# Minibinder variants against a Caudoviricetes macro domain-containing protein

The target is a macro domain-containing protein from Caudoviricetes.

Target sequence: MLEARGNMLEMECDALCITTNGFVKSNGASVMGAGIAKQMRVTILGLDKILGQKIAREGNNVHFLLNYNNIGIVSFPVKPITEISNGENFVKHKFFPIGTTVPGWACKANIDLIVRSCQQLVALANQYGWQRVLLPRPGCGAGELNWGHVKKVIEPLLDDRFIVCTY

Starting binder sequence: GAEEFYRELERLIRKYEGEESIEDFIDQLEFFLDQARAGKITARQLREYIRSFIKRYRPFDTEVYRRIFRELLRLVEKYRGS

Co-folded model of the target and the binder:
């Protein structure tokens, strides 16, 4: 696993990962409200509908979504579909009474899901023959995880095809 | 009644769906409305959540927030007995 500083949207790559949650709205769209997910939704018209359809049909998994300018756009789940509120399992500025449903976009990121997503991403990269795959620090922005902790967990799962980007 | 409240709230949500600066707030409103329509929360609980939700976002104090807060509070008050 390599690390780089810079705008990952301006870097050369075979595939670019967007960190995602599993919640799908009643209109069939995913919620892509922050960070790289928001930037890509604004850049690629209908990306939230494409992701929503993949989640609805195939689950909250790593998915190849489409090619954009010869770059494979890949969803990388860091948050679940939903959780049940315990009063603490949602991000700052959200409020969910204990026992109610928390949609995935409002959940804190889940380290076990990130591990699973790393394993799925490696398999996908092998399938497509990708040699340079960019991802943000998974779950460390809106997901509120600490990068030092996440790095220790994911570094042994990712080889040097995978470049974790931050500004 | 409750159904009229839900229809007017949906109309308000659609009015603001193009406002990127409050997109997260709108997504939460839409989620709570969907919960109420599914019978998972009551219309009274939805009104209570809307009031609490406005309090949590009031420190952001933008023109767009002030507009939607005013409209939401009028709507919540209009249906207080529903």

All structures and outcomes here are computed predictions, and none has been tested by experiment.

## D27F

The D27F mutant scores about level with the starting design, which remains the template. On binder helix 2, Asp27 forms a salt bridge with target Lys25 and lies against target Trp105. Phenylalanine gives up the bridge, keeps the tryptophan contact and reaches target Val31, so added nonpolar contact may offset the lost charge pair. Binder Glu20 and Glu23 also gain salt bridges to target Lys38.

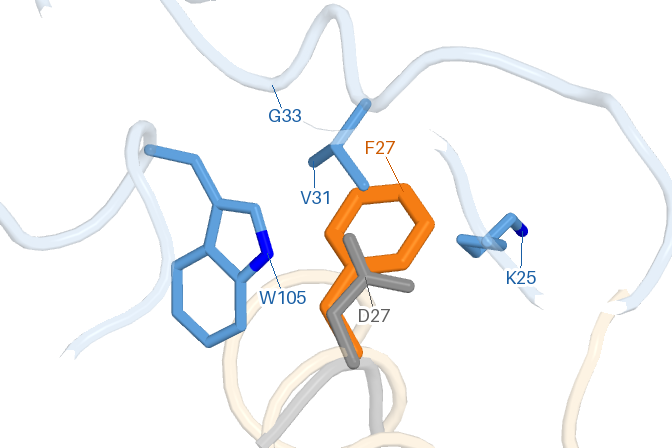
D27F, with the old side chain in gray, the new one in orange and target Lys25, Val31, Gly33 and Trp105 in blue. Dashes in these pictures mark polar contacts in a single prediction; the text goes by what most predictions agree on, which may be fewer bonds.

## Q28M and S52G

Together, Q28M and S52G are predicted to strengthen binding, and this mutant becomes the template. Gln28 on binder helix 2 contacts target Lys94 and Trp105, whereas Met28 contacts only Trp105. Position 52 on helix 3 makes no lasting target contact as serine or glycine. Flexible, nonpolar methionine may suit the tryptophan ring better than an amide does, but the effects of the two changes cannot be separated.

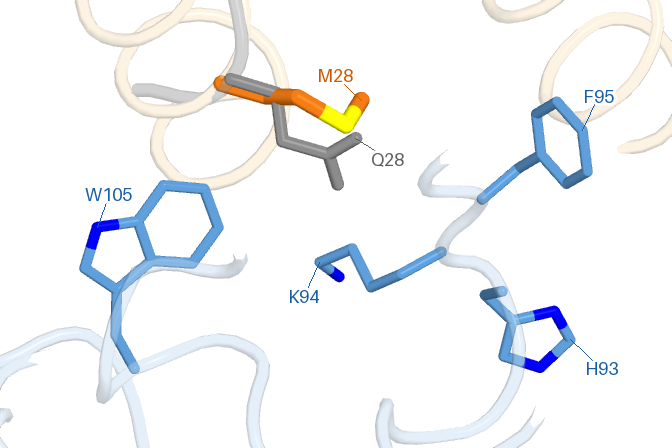
Q28M beside target His93, Lys94, Phe95 and Trp105.

## D27F and R56P

With D27F and R56P, the binder is predicted to bind more tightly than the template, and both changes carry forward. Phe27 again trades the salt bridge to target Lys25 for a place against Val31 and Trp105. On binder helix 3, Arg56 hydrogen-bonds to the backbone of target Lys94 and leans on Phe95, while Pro56 meets target His93 instead. Elsewhere, binder Met28 reaches target Phe96 and binder Glu23 pairs with target Lys38.

Since D27F alone is neutral in the starting design, the proline may contribute, though the background now differs and R56P is not tested by itself.

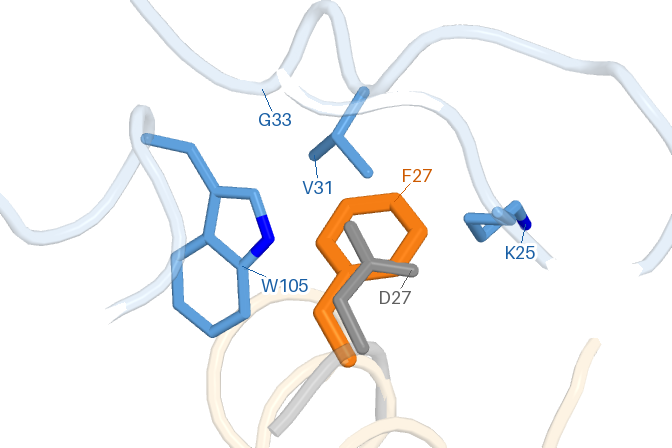
D27F with target Lys25, Val31, Gly33 and Trp105.

## F31Y and D34K

The combination of F31Y and D34K is predicted to be severely damaging and is dropped. In the template, binder Phe31 sits among target Phe23, Phe96, Thr101 and Pro103, and Asp34, a turn further along helix 2, hydrogen-bonds to target Ser26. The mutant cannot be placed reliably on the target, so its contacts are unknown. A hydroxyl in a largely nonpolar site could be costly, as could replacing a short hydrogen-bond acceptor with a long, positive side chain.

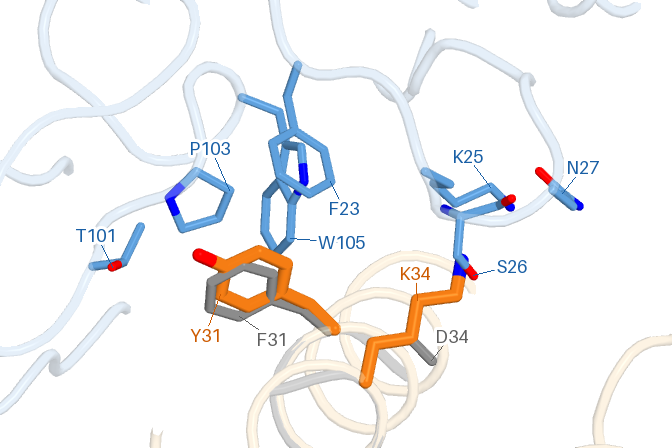
F31Y and D34K laid onto the template's pose, near target Phe23, Ser26, Thr101, Pro103 and Trp105.

## F31G

F31G scores far below the template, which keeps its phenylalanine. Glycine removes the ring that contacts target Phe23, Phe96, Thr101 and Pro103, and again no dependable binding arrangement emerges. This single change suggests that binder Phe31 is a hydrophobic anchor, although glycine may also destabilize helix 2.

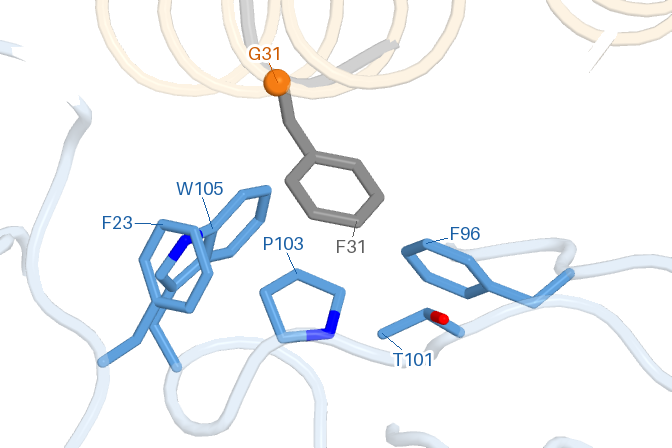
F31G laid onto the template's pose, among target Phe23, Phe96, Thr101, Pro103 and Trp105.

## R14D and F27N

R14D with F27N is predicted to be tolerated, with no gain, so the template stands. Position 14 on binder helix 1 has no persistent target contact with either charge. Asn27 stays against target Trp105 but loses the contact Phe27 makes with target Val31. An aromatic ring therefore seems unnecessary at binder position 27.

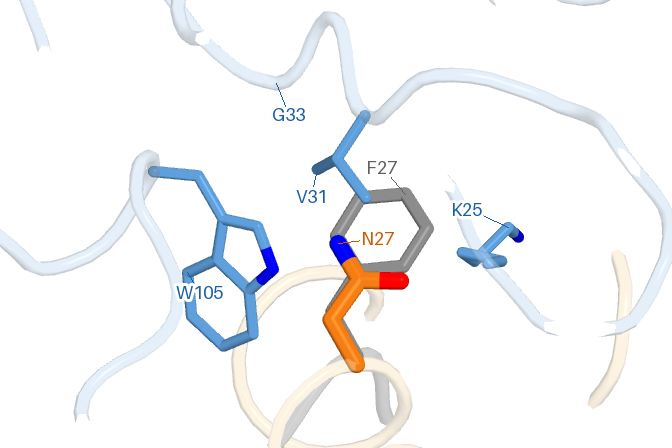
F27N next to target Lys25, Val31, Gly33 and Trp105.

## E19D

E19D leaves predicted binding essentially unchanged and is not adopted. The residue lies in a binder loop, where neither glutamate nor aspartate consistently reaches the target. Shortening such a side chain while keeping its charge would be expected to matter little.

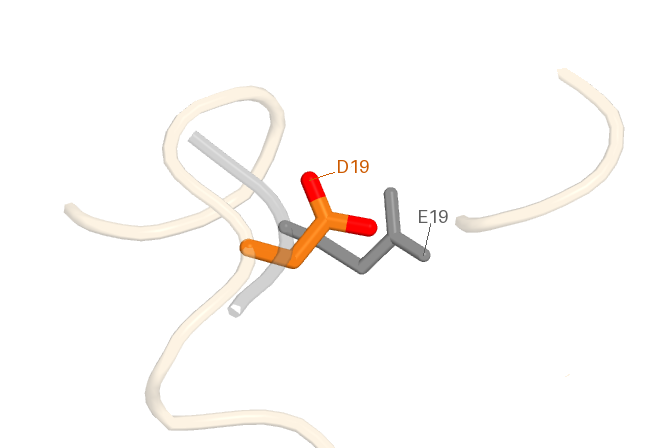
E19D, with no target residue near enough to be drawn.

## D24H and E30D

D24H and E30D, both on binder helix 2, are together predicted to weaken binding, and neither is kept. Asp24 loses its salt bridge to target Lys94, and the histidine instead rests against target Gly33 and hydrogen-bonds to its backbone. Glu30 forms a salt bridge with target Lys25, which the shorter Asp30 only grazes. Losing two charge pairs plausibly outweighs the new contact, but the share of each change is unknown.

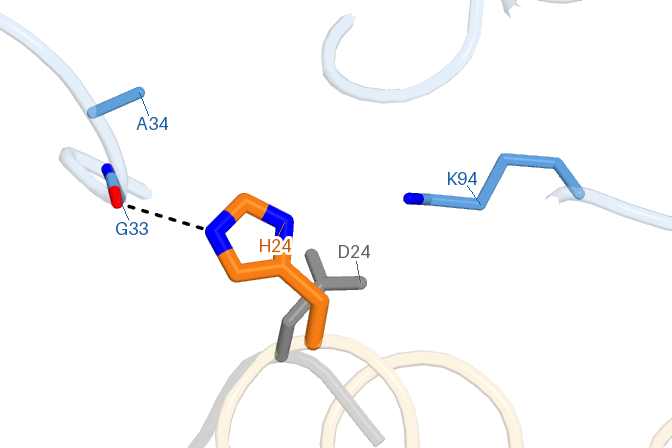
D24H with target Gly33, Ala34 and Lys94.

## Q35Y

Q35Y is predicted to be harmless but no improvement, leaving the template as it is. Gln35 on binder helix 2 makes only marginal contact with target Thr101. Tyrosine lies along target strand residues Thr100 and Thr101 and hydrogen-bonds to the latter's backbone. Binder Phe60 gains contact with target His93, while binder Tyr49 loses target Thr100, so the gains and the loss may cancel.

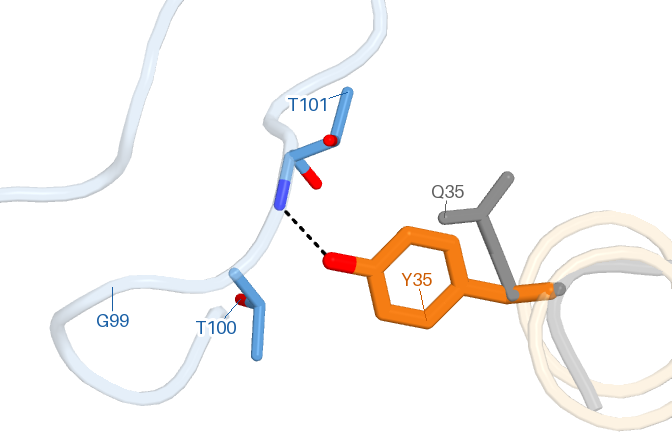
Q35Y beside target Gly99, Thr100 and Thr101.

## Q35L

The Q35L mutant is predicted to bind much more weakly, so Gln35 stays. Leucine loses even the light touch on target Thr101. Binder Tyr49 leaves target Thr100 and binder Tyr57 loses its hydrogen bond to target Lys94, while binder Glu20 gains contact with target Lys38. Glutamine and tyrosine both have a polar group that leucine lacks, which may matter here, but the local contacts do not explain so large a drop.

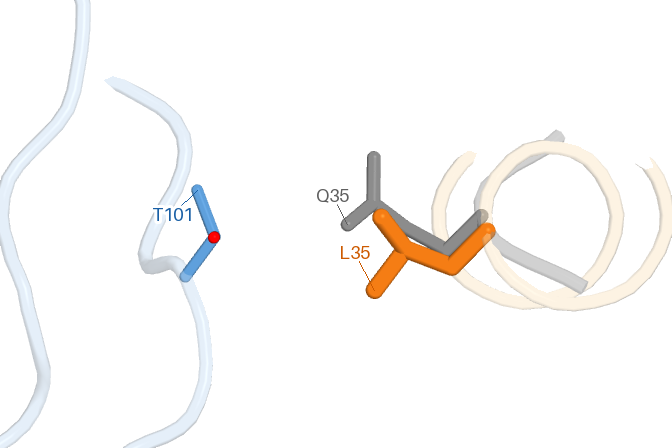
Q35L and target Thr101.

## E23L and Y49F

The mutant carrying E23L and Y49F scores below the template and is set aside. Glu23 on binder helix 2 forms salt bridges with Lys38 and Arg41 on a target helix, whereas leucine merely brushes Arg41. On binder helix 3, Phe49 keeps the tyrosine's contact with target Pro97 but not with Thr100. Binder Glu20 takes up a bridge to Arg41, and the hydrogen bond from binder Tyr57 to target Lys94 disappears. The missing charge, the missing hydroxyl or both could be responsible.

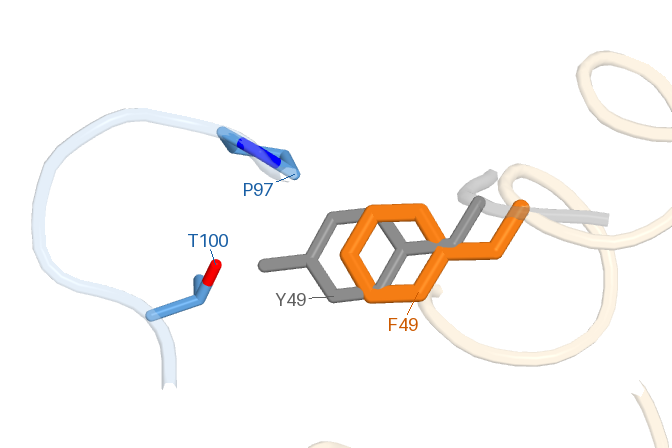
Y49F near target Pro97 and Thr100.

## F27V and M28I

F27V with M28I scores on a par with the template and does not replace it. Binder Val27 reaches target Val31 and Trp105 just as phenylalanine does. Binder Ile28 retains methionine's contacts with target Lys94 and Trp105 but not with Phe96. This stretch of helix 2 appears to accept nonpolar side chains of different shapes.

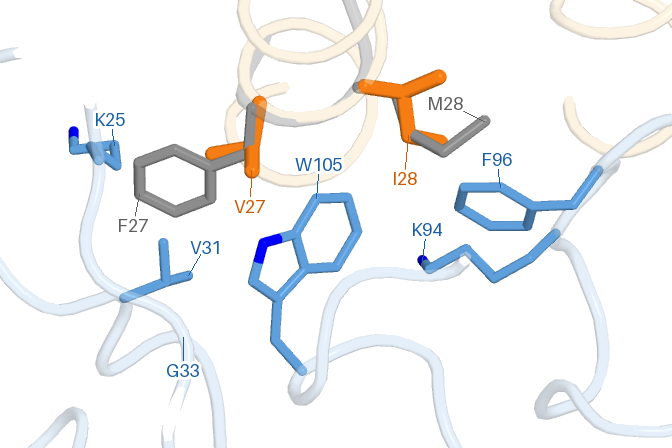
F27V and M28I with target Lys25, Val31, Lys94, Phe96 and Trp105.

## F53I

F53I is predicted to strengthen binding greatly, and the mutant becomes the template. Position 53 on binder helix 3 only skims target Phe95, both before and after, so its own contacts do not account for the gain. However, binder Met28 and Tyr49 both now contact Phe95. One interpretation is that the smaller isoleucine makes room for these residues to settle around the target ring.

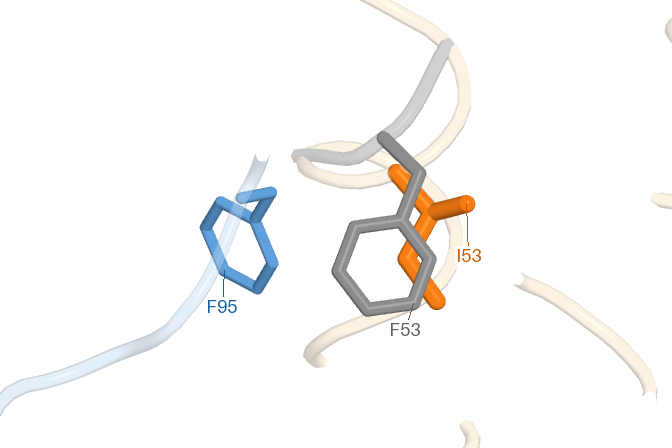
F53I and target Phe95.

## D34Q

D34Q is predicted to be harmful, and the template keeps aspartate. Asp34 on binder helix 2 hydrogen-bonds to Ser26 in a target loop, while glutamine finds no regular partner on the target. Glutamine can also form hydrogen bonds, so the shorter reach or the negative charge of aspartate is probably what suits this spot.

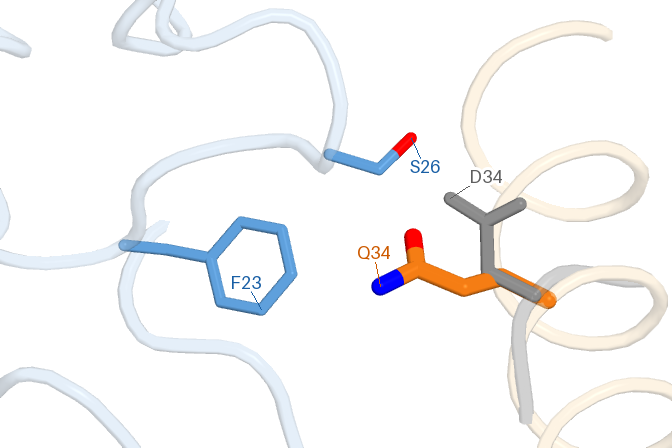
D34Q beside target Phe23 and Ser26.

## D24P

D24P is predicted to be tolerated, though it brings no advantage and is not carried forward. The salt bridge from binder Asp24 to target Lys94 gives way to a faint contact, and binder Glu20 comes to rest against target Lys38. That bridge thus appears dispensable in this template. Proline usually disrupts helices, but may be accepted because the position is early in helix 2.

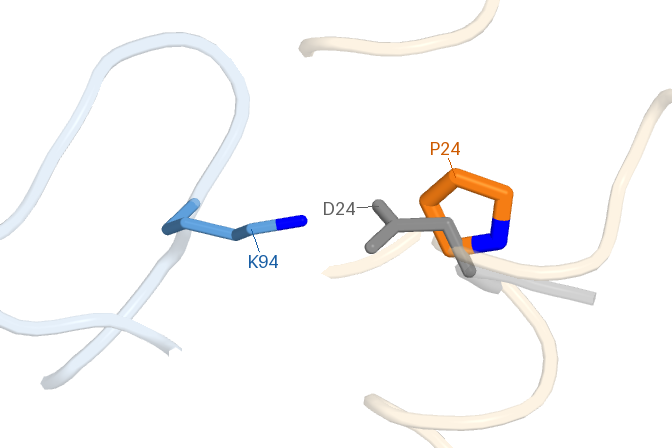
D24P and target Lys94.

## Y49L

With Y49L, the binder is predicted to bind more weakly, so Tyr49 is retained. The tyrosine spans target Phe95, Pro97 and Thr100, and leucine reaches only the first two. Target Phe95 also gains contact with binder Ile53 while losing binder Met28. A long aromatic side chain may cover this surface better. Loss of the Thr100 contact is unlikely to be the whole reason, since the neutral Q35Y mutant loses it from Tyr49 too.

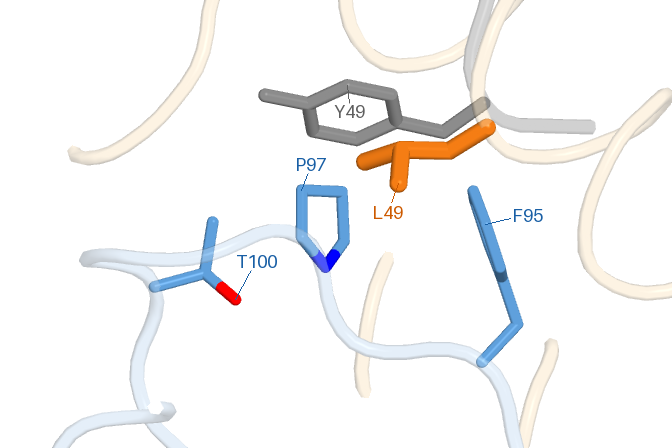
Y49L with target Phe95, Pro97 and Thr100.

## M28Q and P56L

M28Q combined with P56L scores far below the template and is discarded. Binder Met28 contacts target Lys94, Phe95, Phe96 and Trp105. Glutamine keeps Lys94 and Trp105, but exchanges packing against the phenylalanines for hydrogen bonds to the backbone of target His93 and Phe95. Binder Leu56 extends proline's His93 contact to Lys94 and Phe95. Meanwhile, binder Ile53 moves against target Phe95 and binder Phe31 loses target Trp105.

Burying a polar amide or crowding the target loop with leucine could each be costly despite the added contacts, and this pair does not distinguish between them.

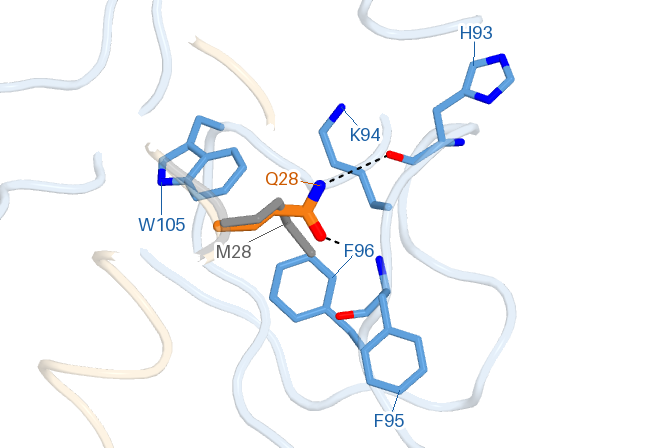
M28Q among target His93, Lys94, Phe95, Phe96 and Trp105.

## D27F, Q28M, S52G, F53I and R56P combined

The best design overall is the template produced by F53I, which also carries D27F, Q28M, S52G and R56P. It scores far above the starting design, and its interface is predicted with confidence.

Final binder sequence: GAEEFYRELERLIRKYEGEESIEDFIFMLEFFLDQARAGKITARQLREYIRGIIKPYRPFDTEVYRRIFRELLRLVEKYRGS

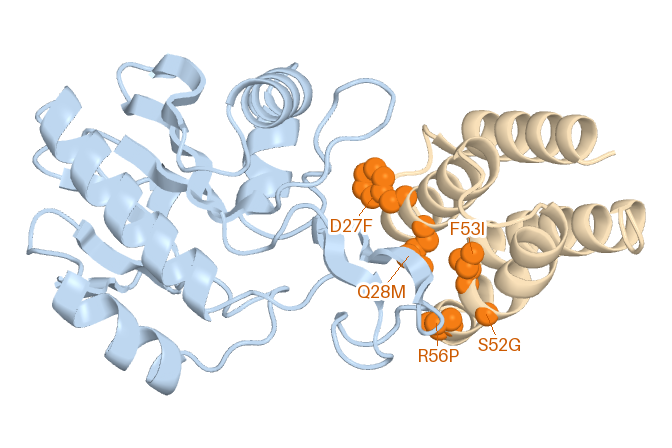
The final complex, with the target in pale blue, the binder in pale orange and side chains that differ from the start as orange spheres.

## What the target wants from a binder

The predictions favor a nonpolar core on binder helix 2. Phe31 appears central, contacting target Phe23, Phe96, Thr101, Pro103 and Trp105, with binder Phe32 also against Phe96. Binder Met28 covers target Lys94 through Phe96 and Trp105, and isoleucine is tolerated there alongside Val27. Position 27 itself is permissive. On helix 3, the predictions favor tyrosine at 49, across target Phe95, Pro97 and Thr100, and isoleucine over phenylalanine at 53. Gly52 and Pro56 are supported only as parts of paired changes.

Around this core, the favored residues are mostly acidic. Binder Asp34 hydrogen-bonds to target Ser26, and binder Glu20, Glu23, Asp24 and Glu30 pair with target Lys38, Arg41, Lys94 and Lys25, respectively, although proline can replace Asp24. Binder Tyr57 adds a hydrogen bond to target Lys94.

The single changes predicted to weaken binding are F31G, Q35L, D34Q and Y49L, the first two severely. The pairs F31Y with D34K, M28Q with P56L, D24H with E30D, and E23L with Y49F are also best avoided, though the cost cannot be assigned to either member alone.